Target, an RNA 2',3'-cyclic phosphodiesterase from Bacillaceae: MTKTHFFYALTLPDETKGFLKQTSERIKSEFAFKKWLHQDDYHITLAFLGDAPEEMRQKSLEFVNDALTEASRIDLQLDNIGIFGNVETPRILWAGMKPSEQLNNLRKKIYVACEEACFTLDKKPFKPHITLARKFTENAFQLHRMQELADISNRAHRFQGAAVTLYQTHLGQAPSYQPIATFSLKKRV

Starting binder, a nanobody: QVQLVESGGGLVQPGGSLRLSCAASGFLFDFYDMAWFRQAPGKEREGVSWLDNETEDATYVDSVKDRFTISRHNANNTVYLQMNMLKPEDTAIYYCAAGRGFGWFGKESAVAYWGQGTQVTVSS

A model of the two together, with the target as the first chain:
């Protein structure tokens, strides 16, 4: 069997998933990627756990639950579209958001809780993003044209992050990410 | 089943070149940093080079910088290590590895999956 992986993510509202699907369809009209994510798979990754042995995974659930006891919902705004990887052949196409201290703090809570559960996590700086597609398949990528088609900044889409979910990845399925546990964030007072 | 299968090792004279390959299967290749480690006789295994899964930035230890080049070919889930200007000190078993969070020094604690290794011998 192919090894699966687990990750904690901020769950997106259905309206935001729909907005991103429409954005992806505009980009798809001119740009070819090997894989376009299903709209129900859009998320903001907070911590990648890998294959996550069961005992460690269960500990992370306990520590995440404790860390989120006082955590409130957060307000976010989509801001831009970008890529990771080679500028001519990008690996990842993503939607970004306005800087958010609330999101950085939420990620830190999850990151620390997972380290307390003995996970070795990625040390790279947190770059919050929503993956839309993977592996550009053409020869010369045109970022400026991509950004014009996406038109994300001018649409000023705002949303509320209301839950953190532990997901398991299932290869060959669409949507690919199964929610294992969900932690609701408190409403703002 | 996870497999990392190295090939391309062998015997080479000092100053020569070899290209190592690592074919990956059975896991979500795109979500892992890929790395090469090596273990010389009587030494601890050490990181040589690793490649970031998102940015494709390459990191090299000082002793191989400007001589070795790591790359990945996304279409066939393969990682390469081009080794030029080989020295006797490069003699080791070279291992392909997949992980996340290799950090500044390529720590083994970040490795999720290991290959079986391939021998590189640099000798007159």
């Amino acid at each position: 069997m192919t090894k699966t992986h687990f990750f904690y993510a901020l769950t997106l509202p259905d309206e935001t998933k729909g907005f991103l699907k429409q954005t992806s369809e505009r980009i798809k009209s001119e740009f070819a990627f090997k894989k376009w994510l299903h709209q129900d798979d859009y998320h903001i990754t907070l911590a990648f756990l890998g294959d996550a042995p069961e005992e460690m995974r269960q500990k992370s659930l306990e520590f995440v639950n404790d860390a989120l006891t006082e955590a409130s919902r957060i307000d976010l705004q989509l801001d831009n579209i970008g890529i990771f990887g080679n500028v001519e052949t990008p690996r990842i196409l993503w939607a970004g958001m306005k800087p958010s201290e609330q999101l950085n703090n939420l990620r830190k809570k999850i990151y620390v809780a997972c380290e307390e559960a003995c996970f070795t996590l990625d040390k790279k700086p947190f770059k919050p993003h929503i993956t839309l597609a993977r592996k550009f398949t053409e020869n010369a990528f045109q970022l400026h044209r991509m950004q014009e088609l996406a038109d994300i900044s001018n649409r000023a889409h705002r949303f509320q992050g209301a839950a953190v979910t532990l997901y398991q990845t299932h290869l060959g399925q669409a949507p690919s990410y199964q929610p294992i546990a969900t932690f609701s964030l408190k409403k703002r007072v | 089943q996870v497999q990392l299968v190295e090939s391309g090792g062998g015997l080479v004279q000092p100053g020569g070149s070899l290209r190592l390959s690592c074919a990956a299967s059975g896991f979500l290749f795109d979500f892992y940093d890929m790395a090469w480690f090596r273990q010389a006789p009587g030494k601890e295994r050490e990181g040589v080079s690793w490649l970031d899964n998102e940015t494709e930035d390459a990191t090299y230890v000082d002793s191989v910088k400007d001589r070795f080049t790591i790359s990945r070919h996304n279409a066939n889930n393969t990682v390469y290590l081009q080794m030029n200007m080989l020295k006797p000190e490069d003699t080791a078993i070279y291992y392909c590895a997949a992980g996340r969070g290799f950090g500044w020094f390529g720590k083994e604690s970040a490795v999720a999956y290991w290959g079986q290794g391939t021998q590189v011998t640099v000798s007159s």

The target's site combines strand residues, including His5, Phe48, Phe84, Arg91 and Arg134, with loops carrying Lys3, Asp122, Lys124, Lys135 and Leu171. It is rich in positive charge, with aromatic rings in between. Nanobody residues are numbered sequentially, not by an antibody scheme.

Every structure and binding outcome here comes from computation, not experiment. Each variant is compared with the parent sequence, the best design so far, which stays in place unless a variant improves on it.

## Variant 1

Problem: What does F31D/E56W, spanning CDR1 and CDR2, do to binding?

Solution: It is expected to reduce affinity sharply. In the parent, Phe31 rests against target His5, Phe48 and Arg134, and Glu56 against target Arg91. The variant has no reliable pose, so any harm from losing the ring or the acid is an inference.

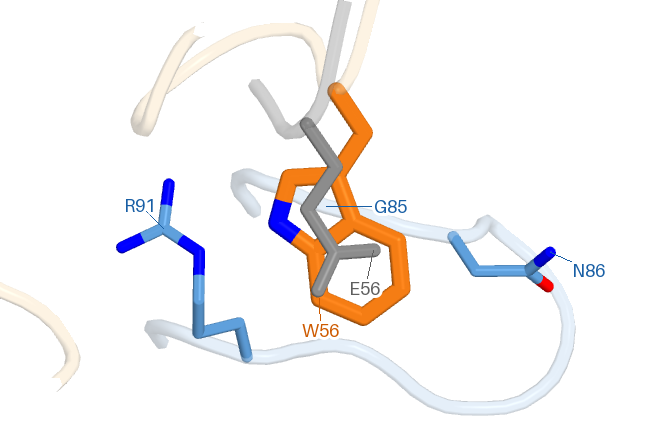
E56W near target Gly85, Asn86 and Arg91, with the old side chain gray, the new one orange and target residues blue. The close-ups each come from a single predicted structure, whose polar contacts are dashed; some don't hold up in repeat predictions, and the text doesn't count them.

## Variant 2

Problem: How does Y32D/E56M fare, with an acid added to CDR1 and one removed from CDR2?

Solution: A large drop in affinity is expected, and the model cannot place the binder with confidence. Aspartate is probably a poor substitute for Tyr32 against target Phe48, while methionine offers target Arg91 no opposite charge.

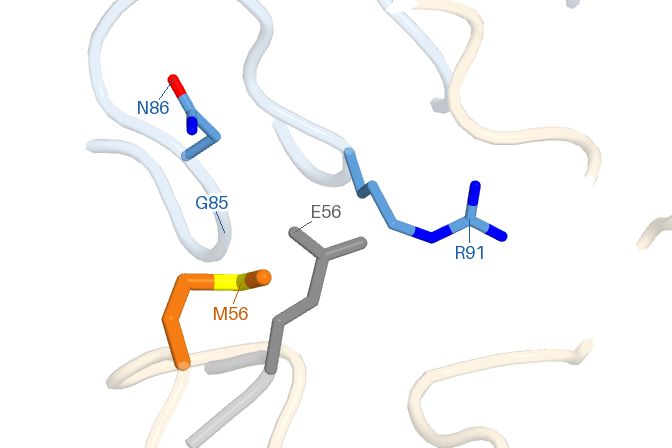
E56M near target Gly85, Asn86 and Arg91.

## Variant 3

Problem: What follows from F29Y/E56D, which adds a hydroxyl in CDR1 and shortens an acid in CDR2?

Solution: The pair is expected to enhance affinity and joins the parent sequence. Asp56 keeps glutamate's packing on target Arg91 and adds a salt bridge. Tyr29 grazes target Arg91 and Lys135, where phenylalanine had no lasting contact. The bridge is a plausible cause, though neither mutation is tested alone.

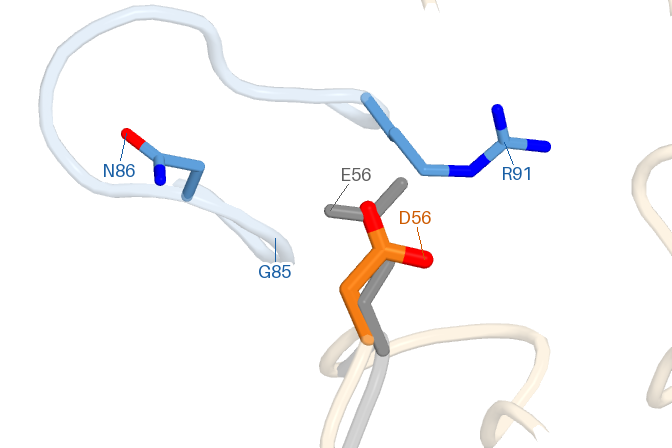
E56D beside target Gly85, Asn86 and Arg91.

## Variant 4

Problem: How does CDR1 respond to Y32K/D33W?

Solution: Affinity is expected to fall steeply. The parent's Tyr32 hydrogen-bonds to target His5 and packs on it and Phe48, while Asp33 pairs with target Lys124. No dependable pose emerges, but lysine plausibly suits that aromatic patch poorly.

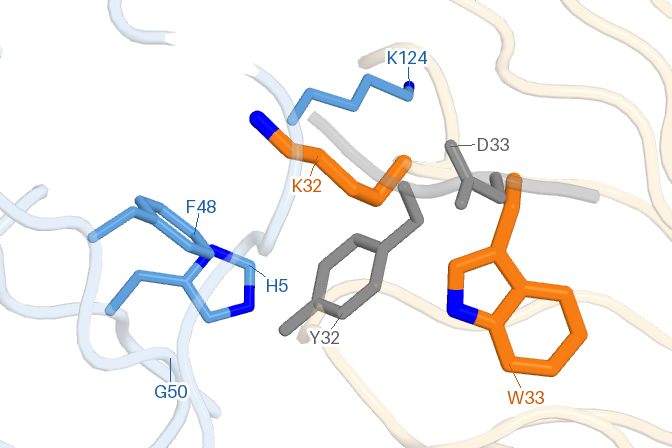
Y32K/D33W with target His5, Phe48, Gly50 and Lys124.

## Variant 5

Problem: What happens when E54K/D56E reverses one CDR2 charge and lengthens its neighbouring acid?

Solution: This is expected to reduce affinity greatly. Lys54 retains glutamate's packing on target Phe84 and backbone bond to target Gly85, and Glu56 still pairs with target Arg91. These contacts explain little, although a new positive charge near target Lys124 and Lys127 may be costly.

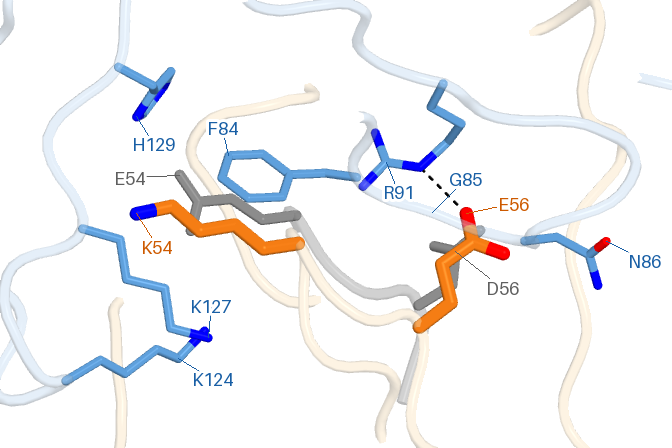
E54K/D56E among target Phe84, Gly85, Arg91, Lys124 and Lys127.

## Variant 6

Problem: What is the effect of E54D/G101V, in CDR2 and CDR3?

Solution: Reduced affinity is expected. Asp54 gains a salt bridge to target Lys127 but stops packing on target Phe84. Val101 only skims target residues 120 to 123, where glycine skimmed Asp122. Glutamate's extra length may matter more than the new bridge.

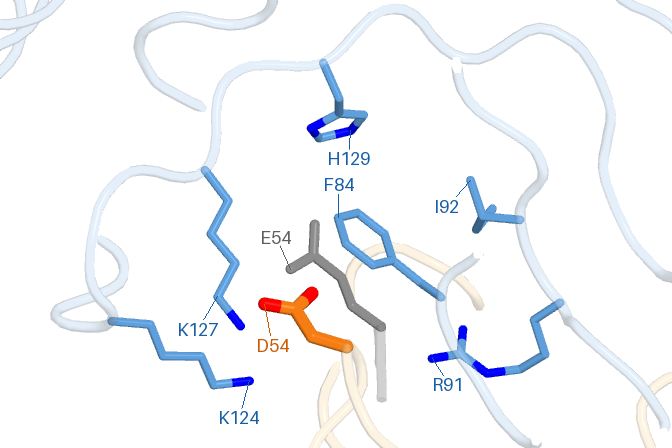
E54D near target Phe84, Lys124 and Lys127.

## Variant 7

Problem: Where does Y29L/F31L, replacing two CDR1 rings with leucine, leave the binder?

Solution: It is expected to reduce affinity. Leu31 holds on to target Phe48 but loses Arg134, and Leu29 brushes target Arg91 without reaching Lys135. Flat rings probably cover these long basic side chains better.

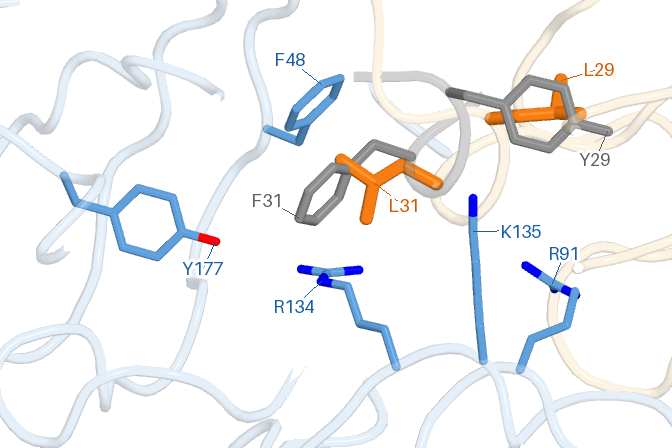
Y29L/F31L with target Phe48, Arg91, Arg134 and Lys135.

## Variant 8

Problem: How does G26D/N53S, in CDR1 and CDR2, compare with the parent?

Solution: Enhanced affinity is expected, and both mutations carry forward. Position 26 trades a backbone bond with target Lys3 for a salt bridge with target Lys135. Ser53 keeps asparagine's hydrogen bond to target Lys124 and adds a backbone bond to target Arg91. CDR1 also appears to shift: Phe27 settles onto target Lys3, Thr4 and His5 as Leu28 lets go.

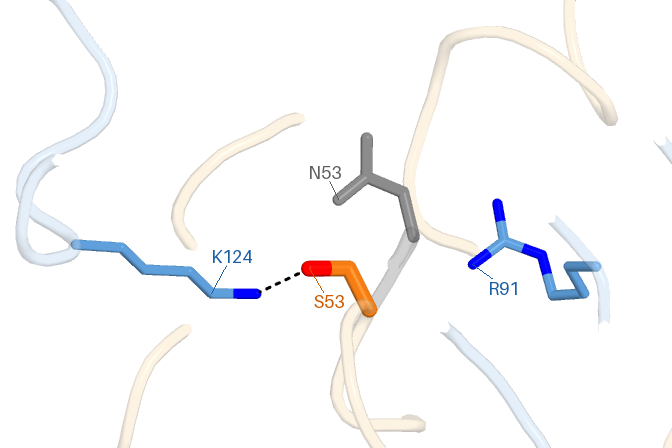
N53S with target Arg91 and Lys124.

## Variant 9

Problem: What comes of Y29L/R100Y, in CDR1 and CDR3?

Solution: The pair is expected to reduce affinity markedly. Tyr100 packs on target Phe48 as arginine did, but has no charge to complement nearby target Asp122. Leu29 exchanges tyrosine's packing on target Lys135 for a backbone bond to target Arg91. The binder's Ser53 and Glu54 each lose a hydrogen bond, suggesting wider disruption.

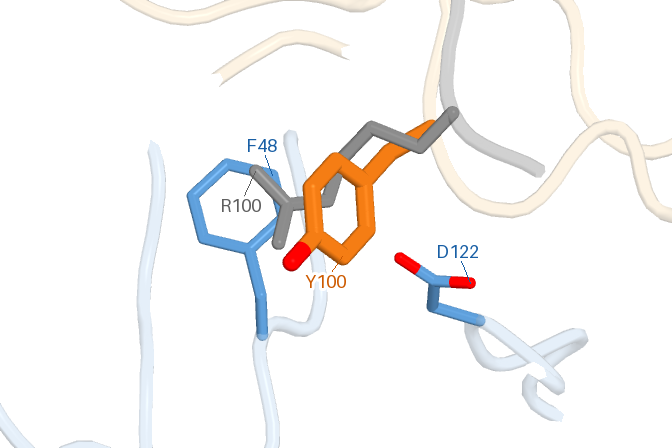
R100Y beside target Phe48 and Asp122.

## Variant 10

Problem: What does Y32S/T55L/G101R do, with a mutation in every CDR?

Solution: A large reduction in affinity is expected. Ser32 loses tyrosine's contact with target Phe48, and Leu55 stays as peripheral as threonine. Arg101 reaches further than glycine, lying against target Asp122 and Lys123. That apparently cannot offset the missing ring and the loosening of binder Val2 and Phe27 from target Lys3.

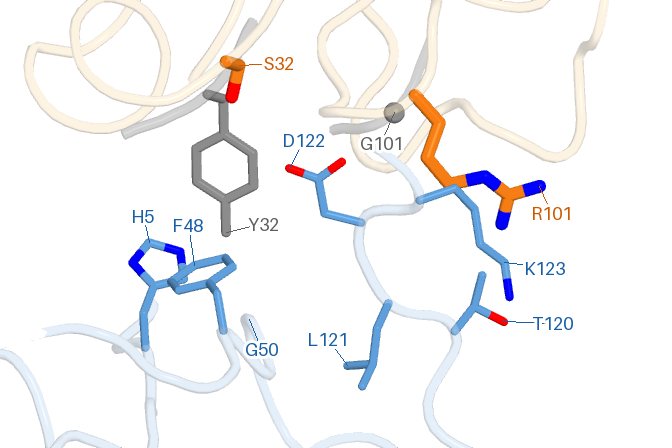
Y32S/G101R with target His5, Phe48, Asp122 and Lys123.

## Variant 11

Problem: How do the positive charges of F27R/S53K, in CDR1 and CDR2, affect binding?

Solution: They are expected to reduce affinity. Arg27 pairs with target Asp51 but gives up phenylalanine's packing on target Thr4 and His5. Lys53 pairs with target Asp122, yet now faces the like charge of target Lys124, to which serine was hydrogen-bonded. The new bridges seem not to repay these costs.

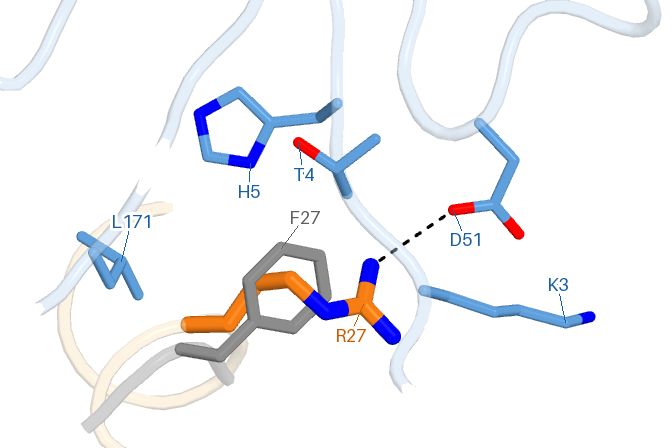
F27R among target Lys3, Thr4, His5, Asp51 and Leu171.

## Variant 12

Problem: What results from enlarging two CDR1 rings with F27W/F31Y?

Solution: Affinity is expected to decline. Trp27 loses target Thr4. Tyr31 gains packing on target Phe48 and a hydrogen bond to target Tyr177, but leaves Leu171. The contacts give no clear verdict, though phenylalanine may simply fit better.

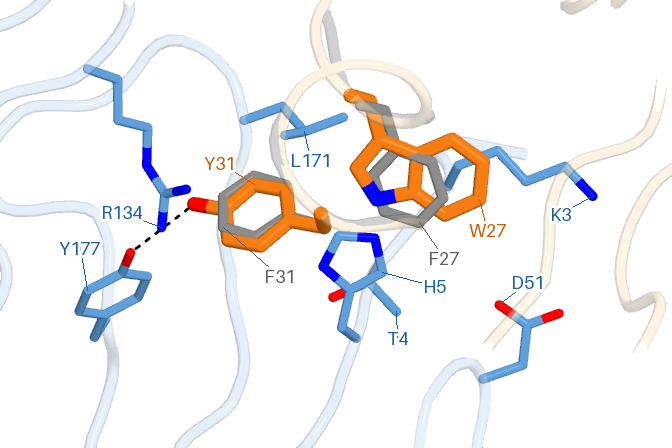
F27W/F31Y with target Thr4, His5, Leu171 and Tyr177.

## Variant 13

Problem: How does CDR2 take to D52Y/S53Y?

Solution: This variant is expected to reduce affinity. Tyr52 packs on target Lys124, where aspartate had no stable contact, and position 53 moves its hydrogen bond from that lysine to target Arg134. Framework Ala75 loses a bond to target Lys34, so the added bulk may displace the binder.

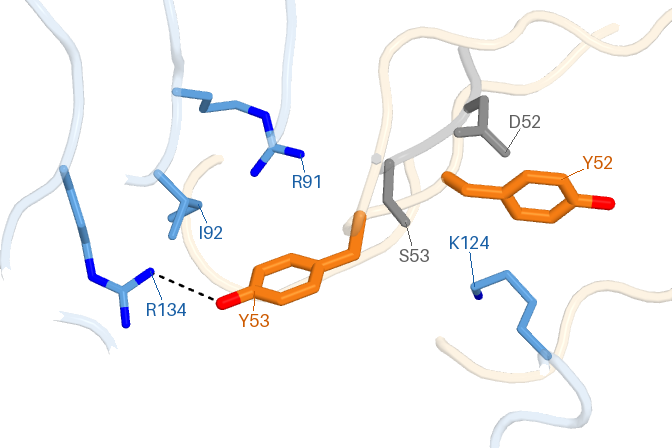
D52Y/S53Y near target Arg91, Lys124 and Arg134.

## Variant 14

Problem: What is the outcome of L28I/D33Q/W104S, in CDR1 and CDR3?

Solution: It is expected to enhance affinity and becomes the parent sequence. Positions 28 and 104 have no steady target contact before or after. Gln33 drops aspartate's salt bridge to target Lys124, but also its repulsion with target Asp122. Meanwhile, the binder's Asp56 regains its hold on target Arg91 and bonds to the backbone of target Asn86. The benefit may be indirect and cannot be assigned to one mutation.

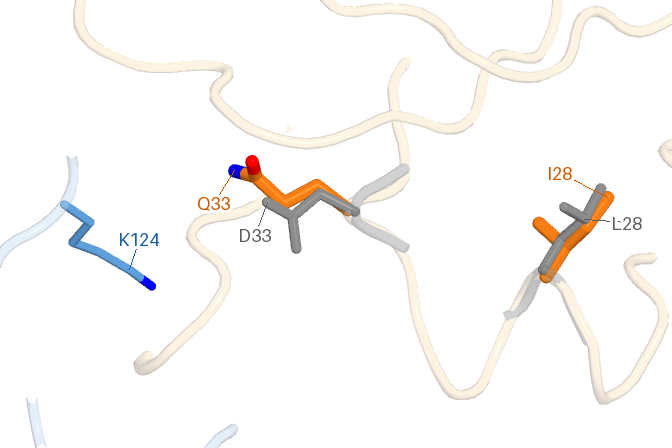
L28I/D33Q with target Lys124.

## Variant 15

Problem: What happens with D30K/F31R in the middle of CDR1?

Solution: A severe loss of affinity is expected, and no trustworthy pose remains. The parent's Asp30 pairs with target Lys135, and Phe31 nestles among target His5, Phe48, Arg134 and Leu171. Two positive side chains here are probably repelled by the target's own.

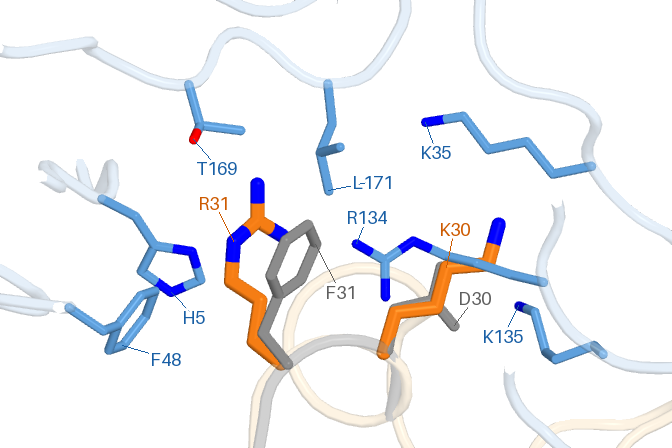
D30K/F31R laid onto the parent's pose, near target His5, Phe48, Arg134 and Lys135.

## Variant 16

Problem: How does F31L/D56G fare, with smaller side chains in CDR1 and CDR2?

Solution: It is expected to reduce affinity substantially. Of phenylalanine's four target partners, Leu31 keeps only Phe48. Gly56 loses the salt bridge to target Arg91 and the hydrogen bond to target Asn86, so two separate patches are thinned at once.

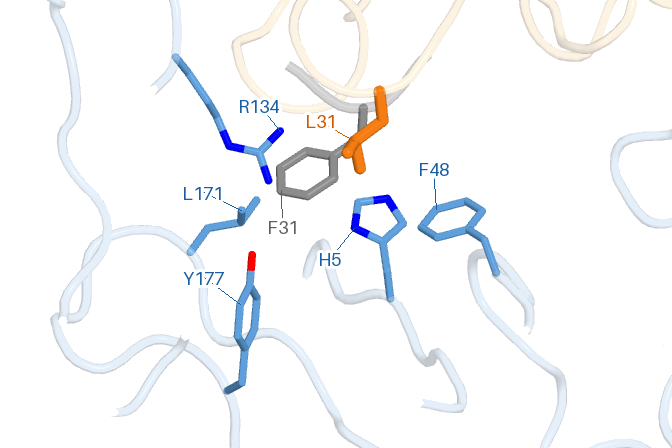
F31L with target His5, Phe48, Arg134 and Leu171.

## Variant 17

Problem: What follows when Y29D/D56S moves an acid from CDR2 to CDR1?

Solution: Much lower affinity is expected. Asp29 replaces tyrosine's packing on target Lys135 with salt bridges to it and Arg91, while Ser56 makes only glancing contact with that arginine. Where the charge sits evidently matters, although the lost ring may also contribute.

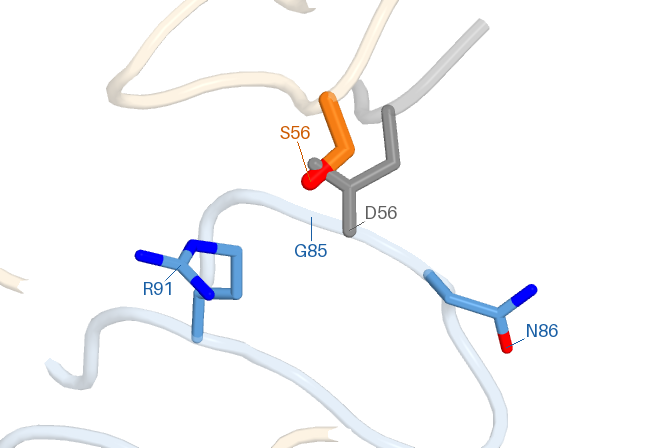
D56S beside target Gly85, Asn86 and Arg91.

## Variant 18

Problem: What does T55D/R100A do in CDR2 and CDR3?

Solution: The pair is expected to reduce affinity heavily, and the binder's placement becomes uncertain. Thr55 only skirts target Gly85 and Asn86, whereas Arg100 lies against target Phe48. Shortening the arginine is the likelier cause, but this is not isolated.

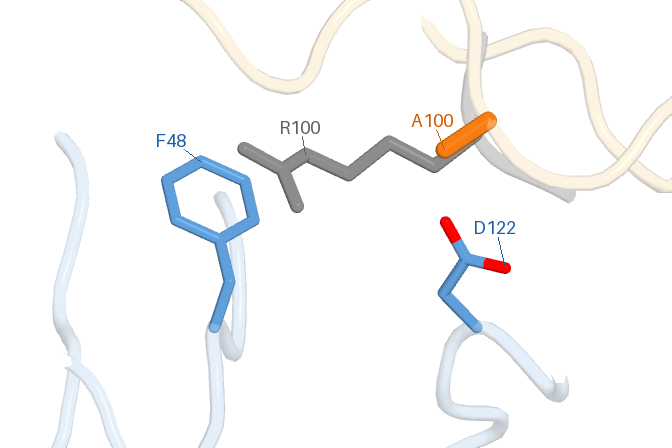
R100A laid onto the parent's pose, near target Phe48 and Asp122.

## What the predictions favor

Variant 14 is the best design, with a confidently modelled interface and far higher expected affinity than the start. It carries G26D/L28I/F29Y/D33Q/N53S/E56D/W104S.

Final sequence: QVQLVESGGGLVQPGGSLRLSCAASDFIYDFYQMAWFRQAPGKEREGVSWLDSETDDATYVDSVKDRFTISRHNANNTVYLQMNMLKPEDTAIYYCAAGRGFGSFGKESAVAYWGQGTQVTVSS

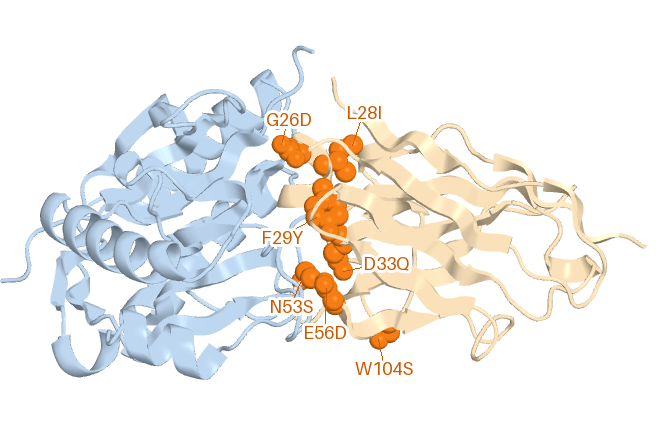
The final complex, with the target pale blue, the binder pale orange and side chains that differ from the start as orange spheres.

Because mutations always come in groups, preferences at single positions are inferences. The predictions favor an aromatic CDR1: phenylalanine at 27 and 31 and tyrosine at 32 cover the target surface around His5, Phe48 and Leu171, with tyrosine at 29 against target Lys135. Arginine at 100 adds packing on target Phe48.

Around these rings, they favor well-placed acids: aspartate at 26 and 30 for target Lys135, glutamate at 54 for target Phe84 and Lys124, and aspartate at 56 for target Arg91. Position 53 does best small and polar, and 33 can be neutral.

They disfavor shrinking the CDR1 rings, enlarging those at 27 and 31 together, crowding 52 and 53, removing the acid at 56, and adding positive charge opposite the target's lysines and arginines. A new salt bridge is a poor bet when it costs existing packing.